# Antibody side chains at a charged oxidoreductase surface

The site on this NAD(P)-dependent oxidoreductase from Tetrasphaera mixes arginine-rich loops, acidic side chains and small hydrophobic patches. An antibody Fv must accommodate both signs of charge while replacing the water around them. All structures and outcomes here are computed predictions, not laboratory measurements.

Target: MSQPDYPITLDVTGRRVLVVGAGPVAERRIRRLLNSAALVDVVAPTATEGIAALADSGSLRWREREFEIEDLVSPRRAWLVHAATGIAGVDDLVGNTAAAEAIWCVRAGDSAKSAAWMPAVGVGRGAADGVQVAVTGGADPPRAPA

Starting Fv: VH: QVQLVQSGAEVKKPGASVKVSCKASGYTSTSYDIHWVRQAPGQGLEYMGWIYPRSGSTNYAQKFQGRVTMTRDTSISTVYMEVRRLRSDDTAVYYCATDLNLLDVWGQGTLVTVSS VL: DIVMTQSPSSLSASVGDRVTITCRASQNISRWLHWYQHEPGKAPKLLIYAASILQGGVTSRFSGSGSGTDFTLTISTLQPEDFATYYCLQDWPEPLTFGGGTKVDIK

Modelled complex:
Amino acid sequence: MSQPDYPITLDVTGRRVLVVGAGPVAERRIRRLLNSAALVDVVAPTATEGIAALADSGSLRWREREFEIEDLVSPRRAWLVHAATGIAGVDDLVGNTAAAEAIWCVRAGDSAKSAAWMPAVGVGRGAADGVQVAVTGGADPPRAPA
Amino acid sequence: QVQLVQSGAEVKKPGASVKVSCKASGYTSTSYDIHWVRQAPGQGLEYMGWIYPRSGSTNYAQKFQGRVTMTRDTSISTVYMEVRRLRSDDTAVYYCATDLNLLDVWGQGTLVTVSS
Amino acid sequence: DIVMTQSPSSLSASVGDRVTITCRASQNISRWLHWYQHEPGKAPKLLIYAASILQGGVTSRFSGSGSGTDFTLTISTLQPEDFATYYCLQDWPEPLTFGGGTKVDIK
């Protein structure tokens, strides 16, 4: 029997959340973060039209360039980072730097290298309207930050 | 708790340089940028730039580019901010600050007086 | 650099008054706007971050609102310890920039 995950609900309201990468997976994460009122900071040389439109409207900041390790801490320390470039070398650098800085890192599509996982979320209809359910498939829990 | 302790007040002549230290204590001393902000007499707060102690990387506000140098010595959890070619309008209280949540921990301030 | 324009530059008020301070950014900065209190002889203190979120340990007499270019700090019922200078700060693009400050003096 695998060990159960430790599910938590994060309050990211007004917290800086860094997203490295701006593809379709990143866009879905970004929209959830914006719905939770996070201050979203995106670093990527190119972006989907959806992300670019959000940046143009002022809904998020988009730094149109490659990731630099200072992005995790400067000018404001990230509360959480999403490594979502799909380029293993870059996502590894993000994850390793986040670990060194004791910042939670979510890796798209690689739960074995993530310090946190994004659970599936459902929203109820009818009598259960407004109820949210978070479901995780059970993976090895991330190592607690030192 | 994270604490920032700055070096003492300095009196300098125009054309000289000043180097202010900022020593951090606490478990987050290398994981956060150190920002520098100054306030001239009768004036508002003026942002100068930041240094990331782990890498030594810096970013300076345009006004200070070329005259200000920030350095660190991570073995003693200390950063330094140096202003060269001092002018009388560099007279100010200089603050270092770091953040668990955006410039929320500040040093006590260092008065630098530039007078002939 | 983004210019942050605060109004008024100073005001006089009595204990118990409602005080409103505004900050205008020279471009859209979304909610990347923070408020600080600065008493002479002390380091600045963070009051509000992300335009409207109260920093832990700060009295709920302080509140913030706004997004985009126009922001407001409100002190609902002015107390003796609230006589200080207040600054907005943006961290949208670098460099970070402060507003010019608003000095709140006792009437």

H: and L: mark the antibody's heavy and light chains, each numbered sequentially; unprefixed residues belong to the target. Each trial is compared with the baseline, the best design so far.

## Trial 1

H:S31I, H:D33E, L:Y49N and L:I53V replace residues that contact Glu101, Val73/Ser74, Gly14/Arg15 and Thr13, respectively. Computed binding is essentially unchanged, and the baseline stays. The old hydrogen bonds to Glu101, Ser74 and Arg15 disappear, but L:Asn49 bonds to Arg76 and the Gly14 backbone, so gains may offset losses.

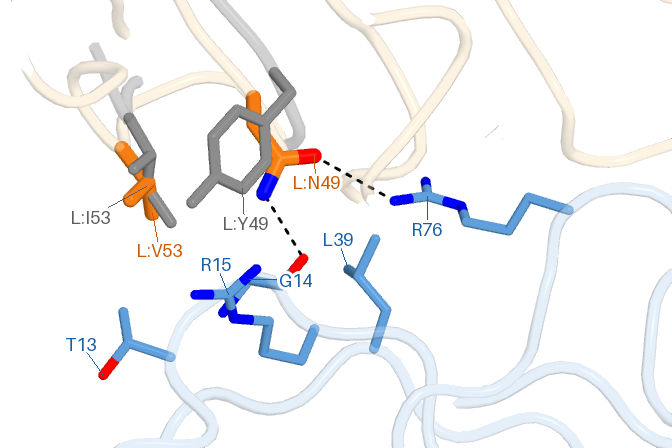
L:Y49N and L:I53V near Thr13, Gly14, Arg15 and Arg76, with old side chains gray, new ones orange and target residues blue. The close-ups each come from a single predicted structure, whose polar contacts are dashed; the text follows the consensus of the predictions, so the two can differ.

## Trial 2

H:Y32F alters a ring lying against Arg77, H:D33N neutralizes a hydrogen-bond partner of Ser74, and L:S30R replaces a serine bonded to the Gly58 backbone. The variant ranks far worse. It cannot be placed reliably on the target, so contacts offer no explanation.

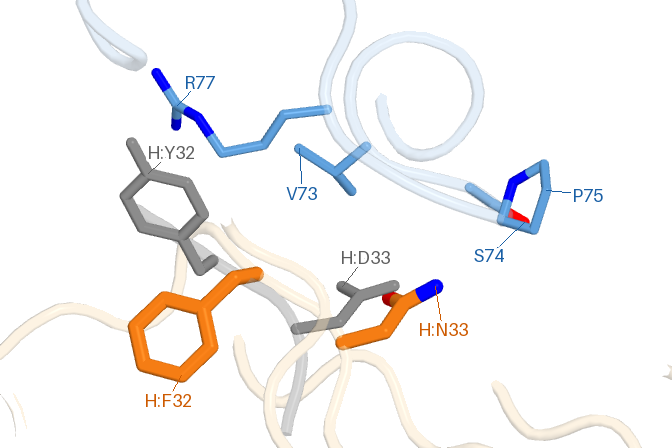
H:D33N and H:Y32F beside Val73, Ser74 and Arg77.

## Trial 3

L:A50Y enlarges a CDR-L2 alanine that touches Gly14 and Leu39. Computed binding drops sharply, and no dependable binding arrangement emerges. The space that holds a methyl group probably cannot take an aromatic ring.

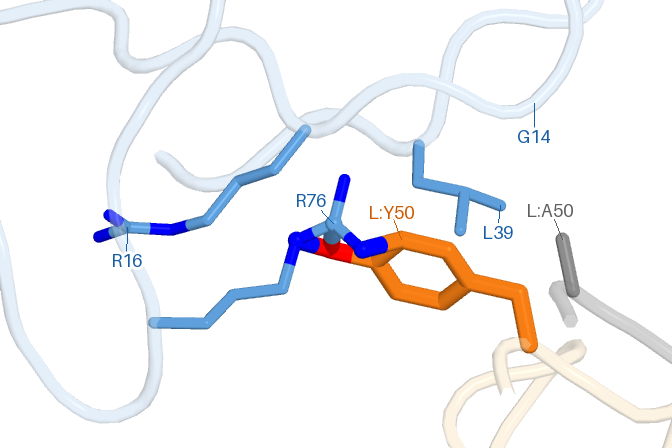
L:A50Y near Gly14 and Leu39.

## Trial 4

H:D99E lengthens an acid grazing Pro75, Arg76 and Arg77, and H:N101D charges a residue hydrogen-bonded to Arg15. L:W32Y shrinks a ring spanning Arg16, Leu39, Asp41 and Arg61. The modelled interface deteriorates. H:Glu99 bonds to the Arg77 backbone and H:Asp101 forms a salt bridge with Arg15, but L:Tyr32 reaches only Leu39 and the Val40 backbone. That reduced coverage may outweigh the gains.

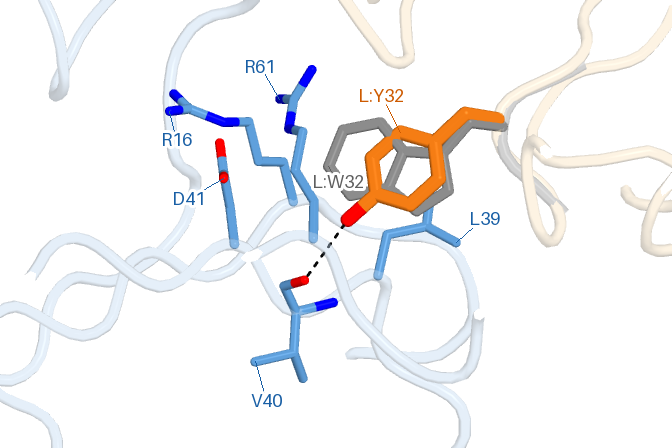
L:W32Y among Arg16, Leu39, Val40, Asp41 and Arg61.

## Trial 5

H:W50I and H:L102E replace hydrophobic residues resting on Ser74 and Arg76. L:N28T and L:S30N alter residues that respectively skim Ser57/Gly58 and bond to the Gly58 backbone. The set is predicted to destabilize the complex severely. Its position on the target is uncertain; lost hydrophobic bulk is a plausible but unisolated cause.

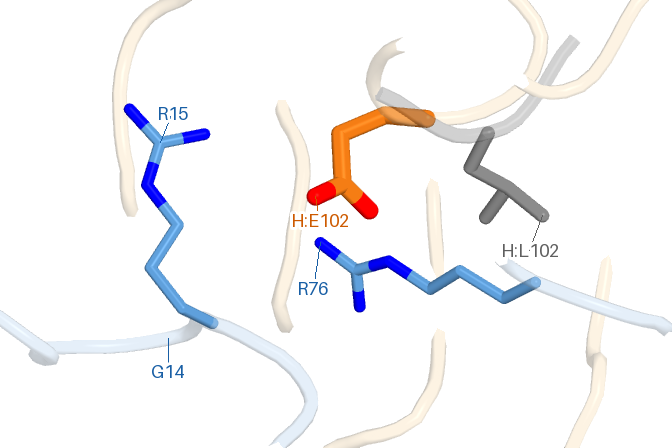
H:L102E, overlaid on the baseline pose, near Arg15 and Arg76.

## Trial 6

H:L102Y, L:A50Y and L:I53W enlarge residues against Arg76, Gly14/Leu39 and Thr13. L:R31S removes an arginine bonded to the Ala37 and Ala38 backbones. This design ranks far worse and has no reliable placement. L:A50Y alone had that effect, so little can be inferred about the other changes.

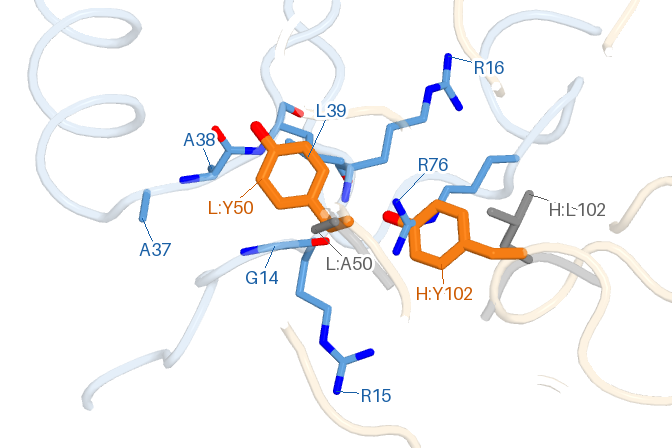
L:A50Y and H:L102Y, overlaid on the baseline pose, near Gly14, Leu39 and Arg76.

## Trial 7

H:D33A trims the CDR-H1 aspartate that touches Val73 and hydrogen-bonds to Ser74. The change is expected to enhance affinity and enters the baseline. Alanine merely brushes Val73. Stripping water from a polar group beside this valine probably costs more than the hydrogen bond repays, consistent with the lack of gain in the glutamate and asparagine variants.

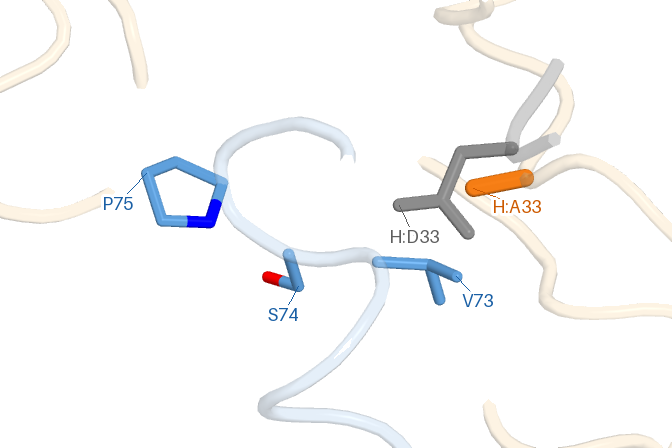
H:D33A beside Val73, Ser74 and Pro75.

## Trial 8

H:Y32V and H:L102V shrink residues against Arg77 and Arg76. H:D99E extends an acid contacting both arginines, and H:N101V replaces an asparagine now only grazing Arg15. Computed binding goes down steeply. Local contacts persist, and the H:Val101 backbone bonds to Arg76, but H:Tyr52 loses Ile69 and Glu70 while H:Ser55 loses its Glu70 bond. The changes may shift the heavy chain, loosening CDR-H2.

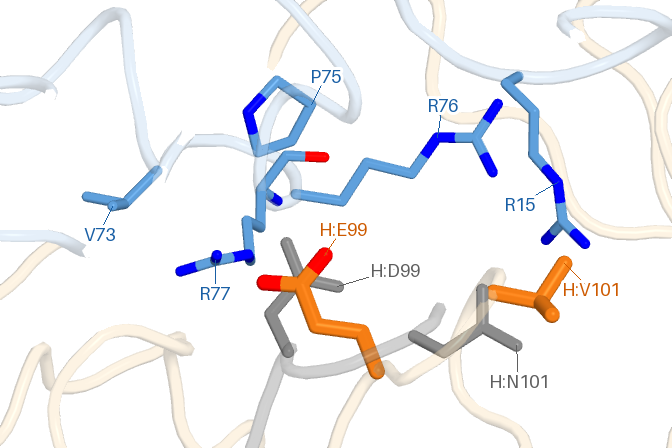
H:D99E and H:N101V near Arg15, Arg76 and Arg77.

## Trial 9

L:W32R replaces the ring spanning Arg16, Leu39, Asp41 and Arg61, while H:L100N and L:P93S alter residues at the fringes of Arg77 and Arg61. The modelled interface improves, and all three changes carry forward. L:Arg32 keeps Leu39, bonds to the Val40 backbone and forms a salt bridge with Asp41. The other two remain marginal, and L:Ser30 loses its Gly58 bond. Charge pairing is a likely contributor, though this trial does not isolate it.

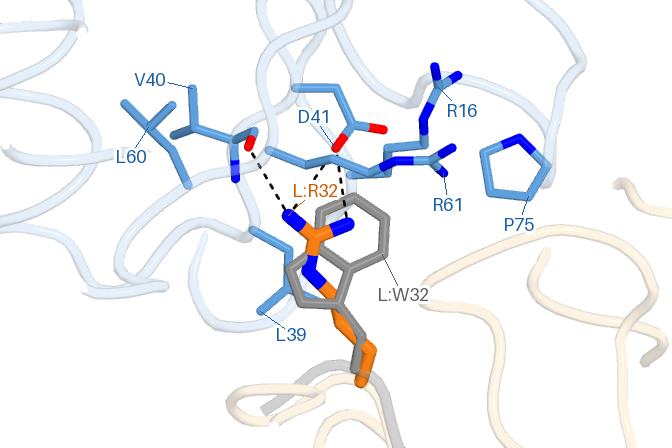
L:W32R near Leu39, Val40 and Asp41.

## Trial 10

H:Y32N removes the ring against Arg77, and H:N101Y enlarges a residue skimming Arg15 and Arg76. H:L103D alters a leucine without lasting target contact, and L:S30N a serine just reaching Gly58. The combination ranks better and becomes the baseline.

H:Tyr101 lies against Arg76 and bonds to the Gly14 backbone, while L:Asn30 restores the Gly58 bond. H:Asn32 only grazes Arg77, which gains a salt bridge with H:Asp99, and H:Asp103 stays off the target. The new interactions may share the credit.

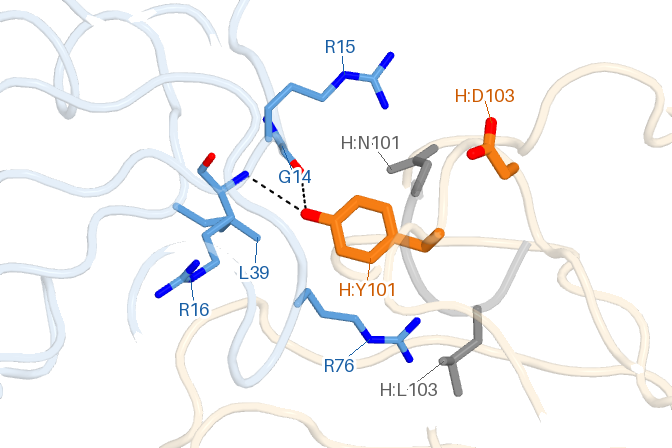
H:N101Y and H:L103D, with Gly14, Arg15 and Arg76.

## Trial 11

H:W50Y changes the CDR-H2 ring lying against Glu70 and Ser74. Computed binding holds level, so tryptophan stays. Tyrosine gives up Glu70 but hydrogen-bonds to Ser74, and L:Glu94 gains salt bridges with Arg61 and Arg63. Either ring appears adequate, and added salt bridges need not bring a gain.

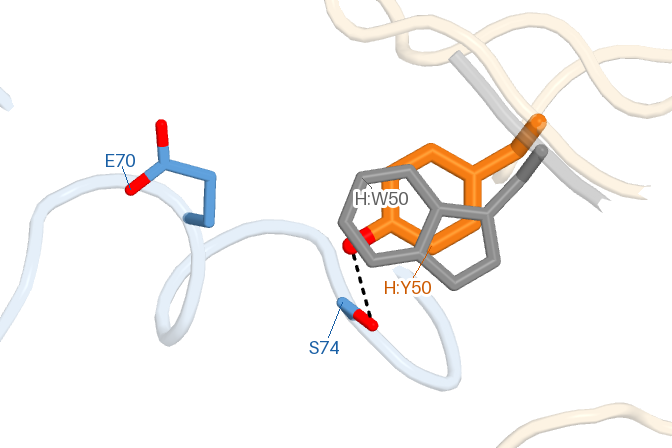
H:W50Y beside Glu70 and Ser74.

## Trial 12

H:T30I replaces a threonine touching Glu101, L:R32L removes the arginine paired with Asp41, and L:Y49T removes a ring that contacts and hydrogen-bonds to Arg15. Together they are expected to reduce affinity. L:Leu32 retains only Leu39, the other two disengage, and the H:Asp99 salt bridge disappears. Lost polar pairing probably contributes.

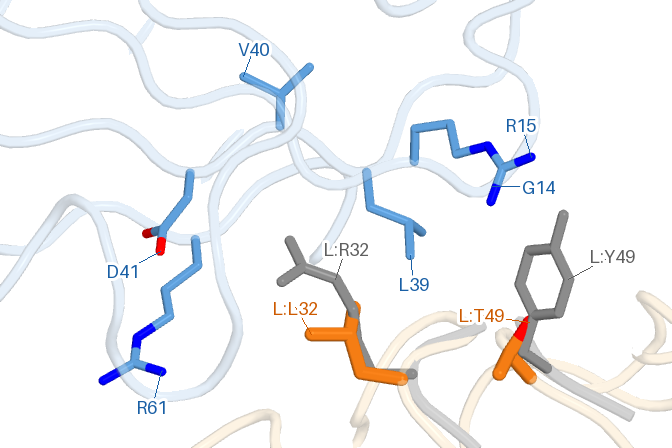
L:R32L and L:Y49T near Arg15, Leu39 and Asp41.

## Trial 13

H:Y52G deletes a ring covering Ile69, Glu70, Val73 and Glu101. H:Y101E replaces the tyrosine bridging Gly14 and Arg76, and L:S93Y enlarges a serine grazing Arg61. The modelled interface deteriorates greatly. H:Gly52 and L:Tyr93 make no persistent contact, and H:Glu101 touches Arg77 without a salt bridge. Losing both well-seated rings is the likely cause, though their shares are unknown.

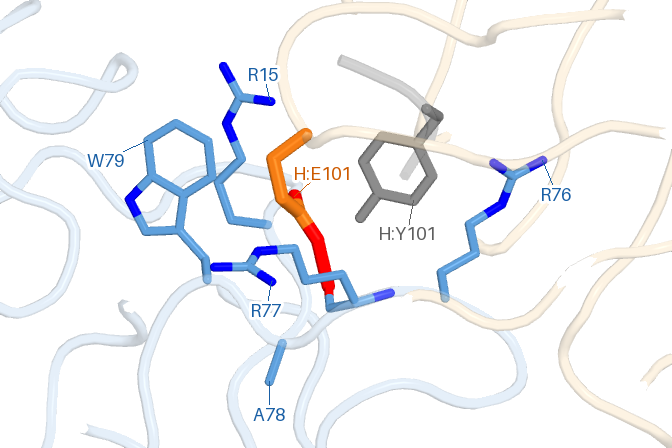
H:Y101E near Arg76 and Arg77, with the baseline antibody overlaid on the variant's pose.

## Trial 14

L:I53M alters the CDR-L2 residue resting on Thr13. The ranking hardly moves, and isoleucine stays. Methionine makes the same contact, as valine did, suggesting tolerance for medium-sized nonpolar side chains.

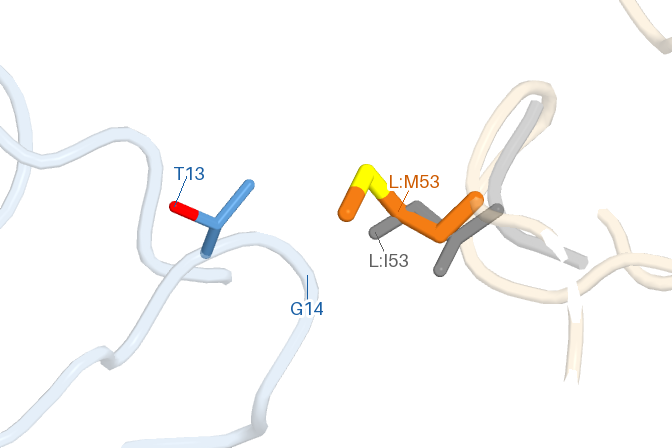
L:I53M beside Thr13 and Gly14.

## Trial 15

H:Y52W enlarges the ring that covers Ile69, Glu70 and Val73 and hydrogen-bonds to Glu101. Predicted affinity is about the same, leaving the baseline in place. Tryptophan touches the same residues without that bond, so aromatic coverage may matter more than the hydroxyl.

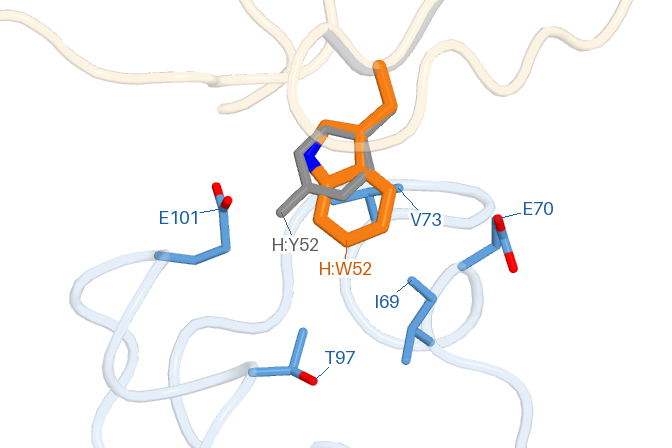
H:Y52W among Ile69, Glu70, Val73 and Glu101, with the baseline antibody overlaid on the variant's pose.

## Trial 16

L:R32Y replaces the arginine that engages Leu39, the Val40 backbone and Asp41. Computed binding goes down. Tyrosine keeps all these partners, but the Asp41 salt bridge becomes a neutral hydrogen bond, and H:Asp99 also loses its salt bridge with Arg77. This single change supports a preference for positive charge opposite Asp41.

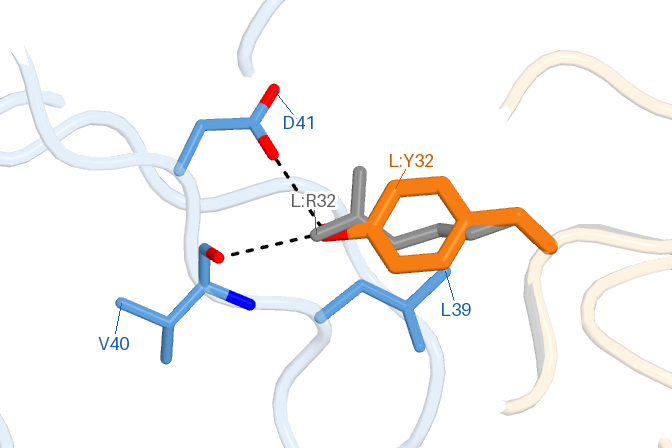
L:R32Y beside Leu39, Val40 and Asp41.

## Trial 17

L:A50K lengthens and charges the alanine against Gly14. The change is predicted to destabilize the complex strongly. Lysine adds a Gly14 backbone bond and a Leu39 contact, but L:Arg32 now sits close to the like-charged Arg16, and the H:Asp99 salt bridge is lost. Since tyrosine also ranks far worse here, crowding is the likely shared cause, perhaps compounded by charge repulsion.

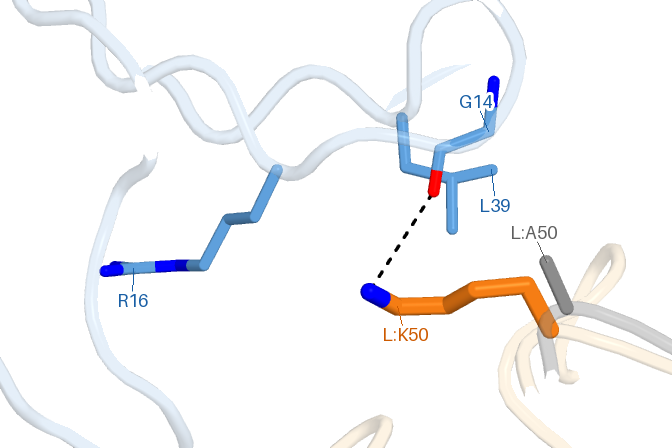
L:A50K near Gly14, Arg16 and Leu39.

## The resulting design

The best design comes from trial 10. It carries H:Y32N, H:D33A, H:L100N, H:N101Y, H:L103D, L:S30N, L:W32R and L:P93S, ranks far better than the start, and has a confidently predicted interface.

Final Fv: VH: QVQLVQSGAEVKKPGASVKVSCKASGYTSTSNAIHWVRQAPGQGLEYMGWIYPRSGSTNYAQKFQGRVTMTRDTSISTVYMEVRRLRSDDTAVYYCATDNYLDDVWGQGTLVTVSS VL: DIVMTQSPSSLSASVGDRVTITCRASQNINRRLHWYQHEPGKAPKLLIYAASILQGGVTSRFSGSGSGTDFTLTISTLQPEDFATYYCLQDWSEPLTFGGGTKVDIK

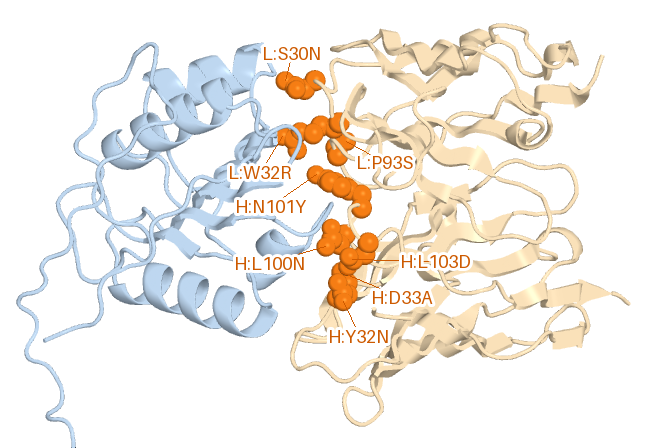
The final complex, with the target pale blue, the antibody pale orange and changed side chains as orange spheres.

## What the target wants from a binder

The predictions favor alanine at H:33 beside Val73, alanine at L:50 against Gly14, and arginine at L:32 opposite Asp41; single changes support each. Tyrosine or tryptophan serves at H:50 against Ser74 and at H:52 over Ile69, Glu70, Val73 and Glu101. L:53 accepts isoleucine or methionine against Thr13.

Combined changes give weaker support to tyrosine at H:101, aspartate at H:99 and leucine at H:102, which meet Gly14, Arg15, Arg76 and Arg77. The modelled interface also includes L:Arg31 at the Ala37 and Ala38 backbones, L:Trp92 against Arg61, and CDR-H2 polar contacts with Glu70 and Glu101, whose individual value is untested.

The predictions disfavor bulk at L:50, an acid at H:33, neutral replacements for L:Arg32 and, less certainly, loss of the heavy-chain rings at H:50, H:52 and H:101. An extra hydrogen bond or salt bridge seems to help only where the side chain fits without displacing its neighbours.